A minibinder for a Psychromonas ferredoxin-type protein

The target was a protein from Psychromonas containing a 2Fe-2S ferredoxin-type domain. Its sequence was: MLFSSSKATPLKEASVEFTDSQKTETWSDSDGSLLDFSEHQNIPALSSCRGGHCGACAVQLLEGEVIYEPQPTAEVGGREVLLCCAKPVTAHIKLKI

The site combined a nonpolar patch around P44, L46 and I97 with a run of small residues from C54 to A58. Charged target residues also lay within reach, including D20, E39, E80 and K96.

The starting binder had 87 residues and met this site with its second and third helices: LSILELMKKEIDELFKKILNNTKSGTNRKALAFAYKRYKDALKEKDPKRAYRILKQLAAFVEGNKSSMGAYIYEQFKKVAKKYKRLL

Predicted starting complex, target first:
């Protein structure tokens, strides 16, 4: 089950694997959202609104769980996450990008 | 050509138009990578993953309607909707 409750807090660090880009990097809570982090790691993630209402940053979450800060309004499919609002809450995250 | 093959050709043509109307280097790289991921999903016979990527592209085009024009957005929405109905 994807974890999107506001009661959980993001971890201080998490391992993020970008499977299609074949990169694994350590996210820290100072990196911001998974979208900000992906861009810093030169993962060419698609985005538009950057606020959770358009869906352009939706990516399949293959492993792990995230929390949303802020809570998005766009609907995504099962096992998809909006990178622009997402932060890890498990030690390992695997993203299909 | 099957219906799916004709739709793949339509999507290829629309993507070329989207890319031609996108000037930001960052956005062009993101679009190119998204399109590669779409083609990979097709090669791997994963139409649901291909559709998820088409939804991302549609959302991007919608957010950039002023620079791309409404016709590209409407065309892409129609094709993505047709694709969803065919699996």
């Amino acid at each position: 089950m994807l974890f999107s409750s506001s009661k959980a807090t993001p971890l201080k660090e998490a391992s993020v694997e970008f499977t299609d880009s074949q990169k694994t990097e350590t996210w820290s809570d100072s990196d911001g959202s998974l979208l900000d982090f992906s861009e810093h790691q030169n993962i060419p993630a698609l985005s538009s609104c950057r606020g959770g209402h358009c869906g352009a940053c939706a990516v399949q979450l293959l492993e792990g769980e995230v929390i949303y800060e802020p809570q998005p309004t766009a609907e995504v499919g099962g096992r998809e996450v909006l990178l622009c609002c997402a932060k890890p809450v498990t030690a390992h995250i695997k993203l299909k990008i | 050509l099957s219906i799916l093959e004709l739709m793949k050709k339509e999507i290829d043509e629309l993507f070329k138009k989207i890319l031609n109307n996108t000037k930001s280097g960052t956005n062009r790289k993101a679009l190119a990578f998204a399109y590669k991921r779409y083609k990979d999903a097709l090669k791997e016979k994963d139409p649901k993953r291909a559709y998820r990527i088409l939804k991302q592209l549609a959302a991007f085009v919608e957010g950039n309607k002023s620079s791309m024009g409404a016709y590209i957005y409407e065309q892409f929405k129609k094709v993505a909707k047709k694709y969803k109905r065919l699996l």

All structures and binding effects described here, however reasonable they seem, were computed and not measured. A script chose the substitutions, and each step was built on the running best and compared with it.

The first step was L31I/R49K/Q56L. Binder L31 rested on target L46, R49 lay against the similarly charged target K96, and Q56 hydrogen-bonded to the target backbone at A56 and A58. The variant ranked far lower, and no reliable complex emerged. Leucine's side chain cannot make those hydrogen bonds, which may have mattered, although its effect was not isolated.

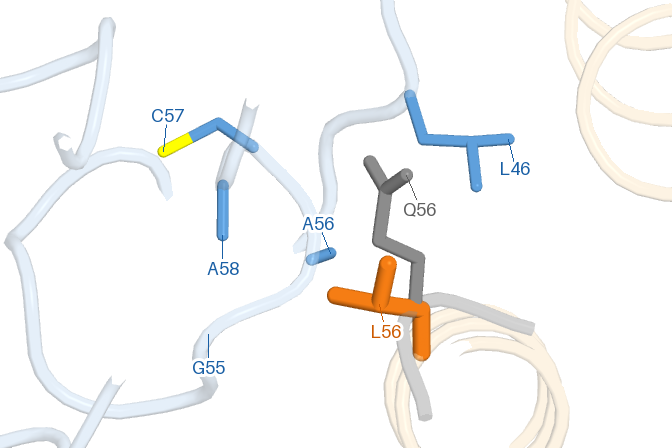
Q56L is shown near target A56 and A58, with the old side chain gray, the new one orange and target residues blue. Dashes in these pictures mark polar contacts in a single prediction; the description keeps to bonds found in a majority of the models.

Next came K29Y/F33M, in the second helix. Binder K29 grazed target P44, while F33 lay against target P44 and I97. The predicted effect was negative. Y29 settled onto P44, but M33 no longer reached I97, and other contacts shifted. A flexible methionine may have covered this patch less well than the broad aromatic ring.

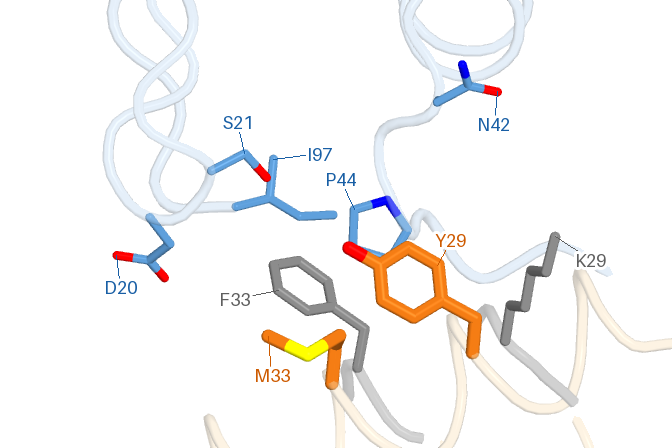
K29Y/F33M is shown with target P44 and I97.

R52Y/Q56D altered the third helix, where R52 made a hydrogen bond to target Q60 and a salt bridge to target E80, and Q56 bonded to the target backbone. This pair came out behind in the prediction. Y52 leaned on target G77 and E80, while D56 lost the backbone bonds and sat near E80. Placing one acid beside another probably contributed.

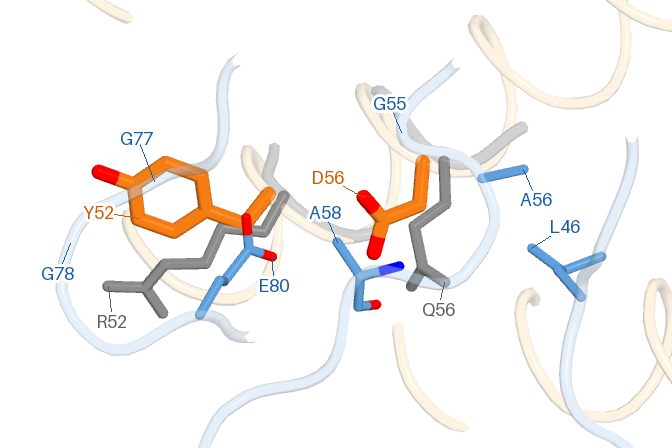
R52Y/Q56D appears beside target A58, G77 and E80.

In F33I/R37A, both original residues touched target I97, with F33 also contacting target P44 and R37 forming a salt bridge to target D20. The design ranked far worse and could not be placed with confidence. Removing the ring and the charge pair together likely left the second helix with too little grip.

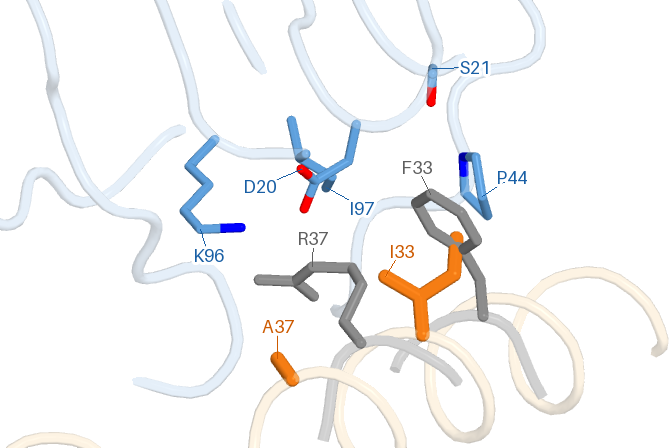
F33I/R37A is drawn with target D20, P44 and I97.

A30T/F33R changed the alanine lying on target L46 and the phenylalanine spanning target P44 and I97. The predicted effect was strongly negative, with no dependable binding geometry. The nonpolar patch may have been a poor home for a charge, or the branched threonine may have crowded it.

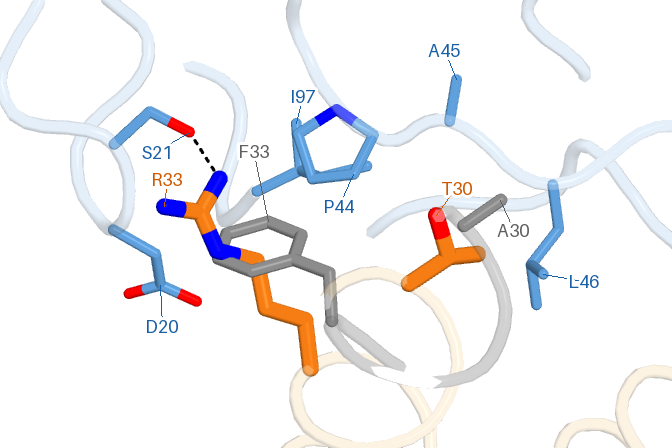
A30T/F33R is shown near target P44, L46 and I97.

The following step, L31M/F60M, replaced residues that converged on target L46 from different helices. It was predicted to diminish binding sharply, and the arrangement of the complex became uncertain. Since methionine is also hydrophobic, the result suggested that side-chain shape mattered here as well as oiliness.

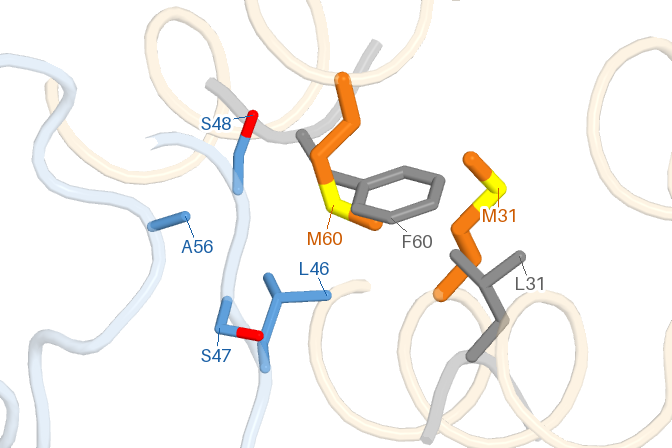
L31M/F60M appears with target L46, S47 and S48.

F33D/F60I exchanged the ring on target P44 and I97 for an acid, and the ring on target L46 for a branched side chain. The variant came out far behind in the prediction, without a trustworthy complex. Both lost aromatic surface and the cost of burying a charge were plausible causes.

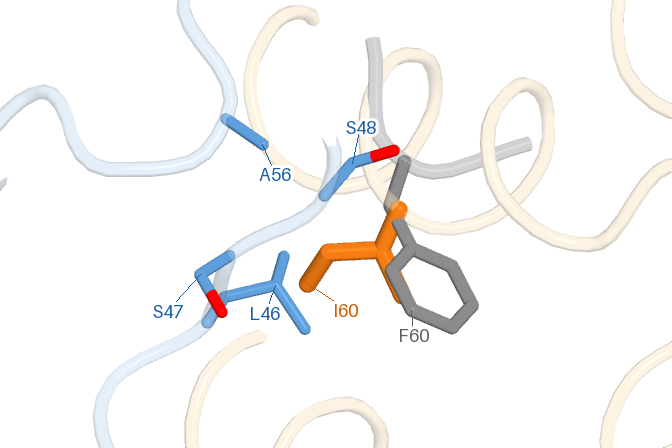
F60I is shown near target L46, with the variant laid onto the earlier design's pose.

A34M/R37N involved an alanine that only brushed target L46 and the arginine that reached target D20 and I97. It ranked lower, and its placement was too uncertain to read contacts from. The short, neutral asparagine could not have kept the salt bridge, though added bulk at position 34 might also have been responsible.

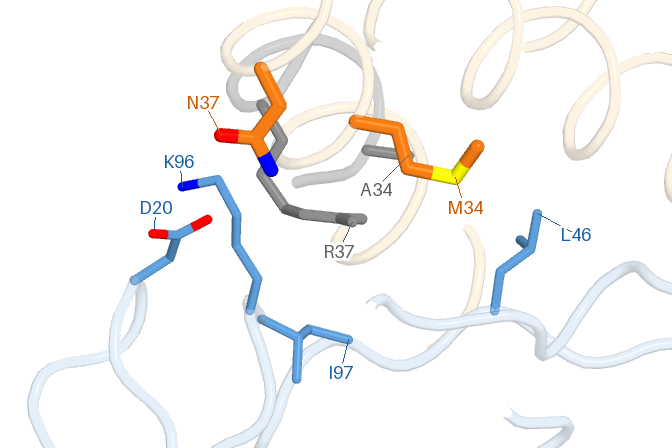
A34M/R37N is drawn beside target D20, L46 and I97.

Then came R49F/K55E. Binder R49 sat against target K96, while K55 had no lasting partner on the target. The prediction was essentially unchanged, so the starting design remained the running best. F49 touched target Q60 and K96, E55 stayed unengaged, and binder A59 lost contact with target G55. Any relief of charge repulsion was apparently small or offset.

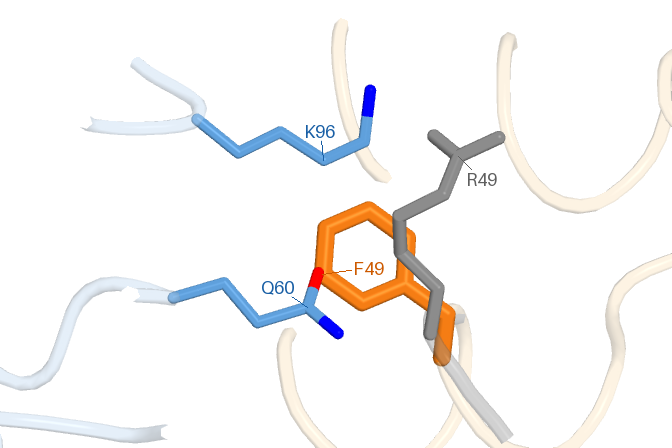
R49F is shown with target Q60 and K96.

T26K/K55R changed two residues that made no consistent contact with the target. The predicted effect was positive, and this became the running best. K26 formed a salt bridge with target E39, despite lying near target R50, and R55 formed another with target E80. Pairing with these acids probably extended the interface, although neither substitution was tested alone.

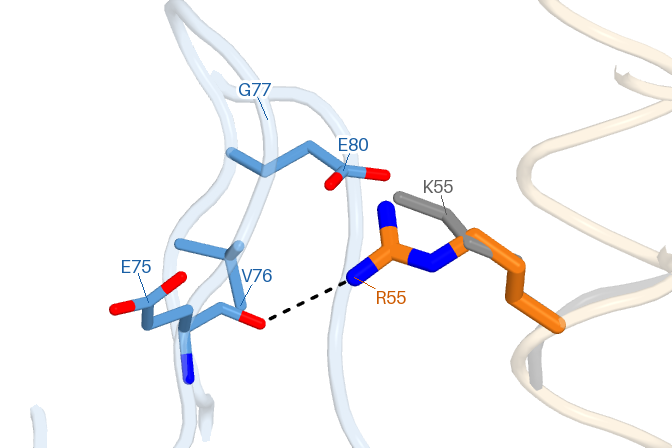
K55R appears near target E75 and E80.

On that background came R49E/Q56R/M68E. Binder R49 still neighbored target K96, Q56 bonded to the backbone of target A56 and A58, and M68 had no regular target contact. The combination was predicted to boost binding, and all three were carried forward. R56 kept the backbone bond to A58, gave up the one to A56 and added a salt bridge to target E80. E49 touched K96 without the former repulsion, E68 found no partner, and binder L57 now met target L46. Better charge matching was the likely explanation.

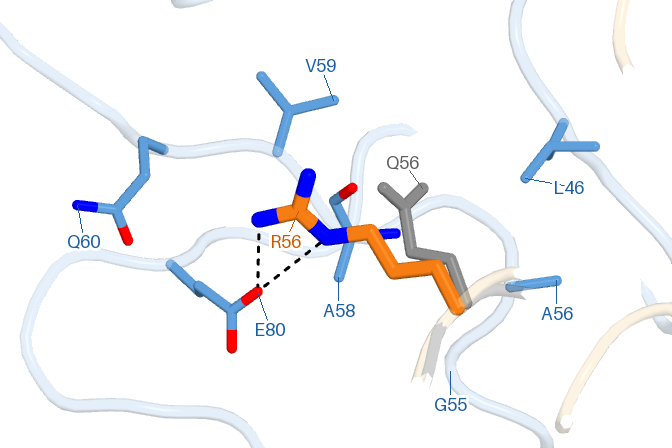
Q56R is drawn with target A56, A58 and E80.

A30R/E49R/F60Y changed A30 and F60, both resting on target L46, and restored arginine beside target K96. It ranked far lower, and no convincing complex was found. Earlier designs had docked with R49, so suspicion fell mainly on introducing a bulky charge and a hydroxyl around L46.

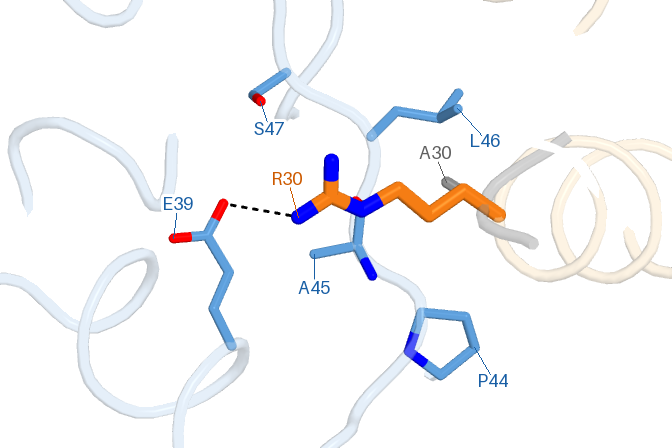
A30R is shown beside target E39, P44 and L46.

E62G/F76T replaced residues in the third and fourth helices, neither in steady contact with the target. The variant came out ahead in the prediction and became the running best. The new residues did not engage the target either, and binder L57 slipped away from target L46. The contacts did not explain this gain.

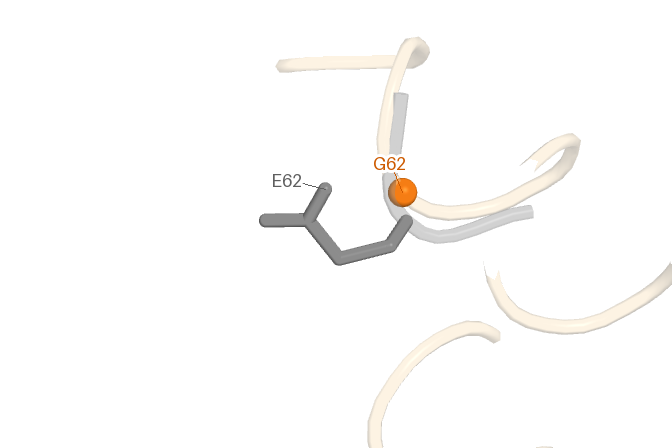
E62G is shown with no target residue close enough to be drawn.

In F33A/K48E, the phenylalanine had by now been touching target D20, P44 and I97, whereas K48 had no stable target partner. The design ranked worse. A33 retained only P44, binder A34 left target L46, and binder R37 lost both its salt bridge to D20 and a hydrogen bond to the backbone of target K96. The ring may therefore have helped position its neighbors as well as covering the patch.

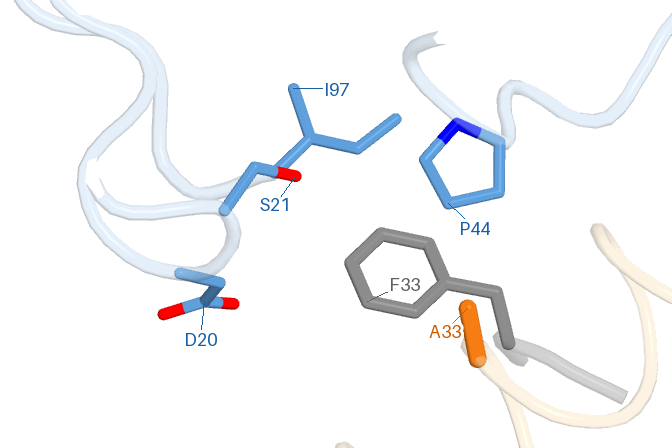
F33A appears with target D20, P44 and I97.

K48E/R52N again changed the unengaged K48, this time with the arginine that lay along target Q60 and E80. It ranked about level and was not kept. E48 made no steady contact, N52 only skimmed E80, binder E49 gained a hydrogen bond to Q60, and binder A34 lost target L46. Tolerance of K48E here pointed to F33A as the likely cause of the preceding drop.

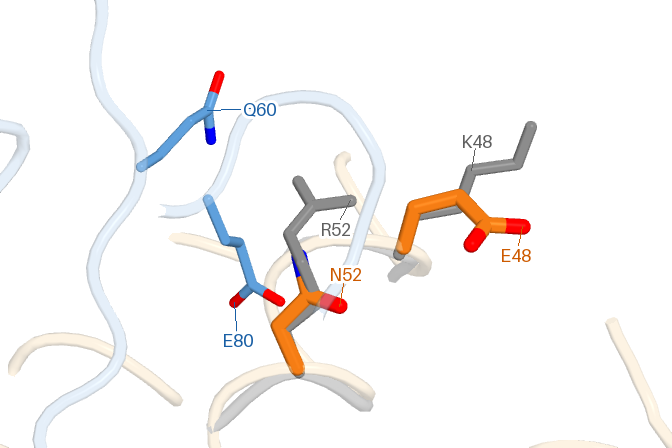
K48E/R52N is drawn near target Q60 and E80.

K17M/R52N combined the same substitution beside target Q60 and E80 with a change to a first-helix lysine outside the interface. The prediction hardly moved, and the running best stood. M17 remained uninvolved, N52 grazed E80, and binder E49 again bonded to Q60. R52 seemed dispensable in this background, perhaps because binder R55 and R56 already paired with E80.

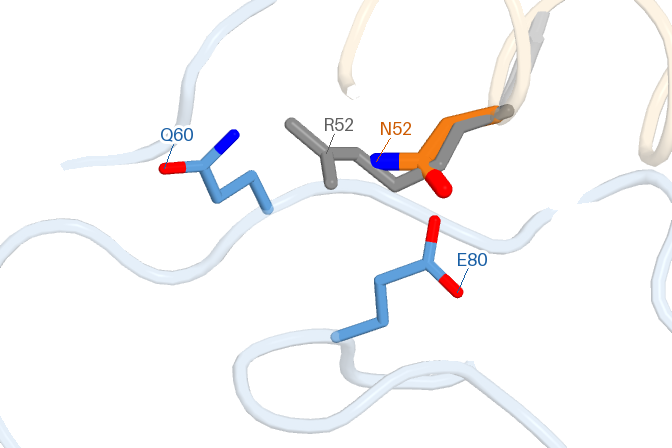
R52N is shown beside target Q60 and E80.

The best design overall carried T26K/R49E/K55R/Q56R/E62G/M68E/F76T. It ranked far higher than the start and had a confidently predicted interface. Its sequence was: LSILELMKKEIDELFKKILNNTKSGKNRKALAFAYKRYKDALKEKDPKEAYRILRRLAAFVGGNKSSEGAYIYEQTKKVAKKYKRLL

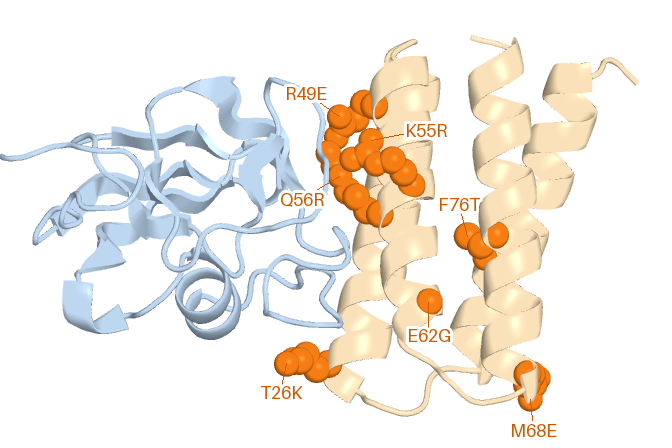
The whole final complex is shown with the target pale blue, the binder pale orange and the side chains that differ from the start as orange spheres.

Taken together, the predictions favored a closely fitted nonpolar center. That meant phenylalanine at binder position 33 over target P44 and I97, phenylalanine at 60 and alanines at 30 and 34 around target L46, and alanine at 59 against target C54 to A56, though position 59 was never varied. Every variant that altered binder A30, L31, F33, A34, R37 or F60 ranked lower, always with more than one substitution present.

Around that center, the predictions favored complementary charges: binder R37 for target D20, binder K26 for target E39, and binder R55 and R56 for target E80, with R56 also bonding to the backbone of target A58. Glutamate at binder position 49 sat comfortably beside target K96, and position 52 tolerated asparagine in the final background. The changes they disfavored were giving up the phenylalanines or R37, adding bulk or polarity around target L46, and placing an acid at binder position 56 next to target E80.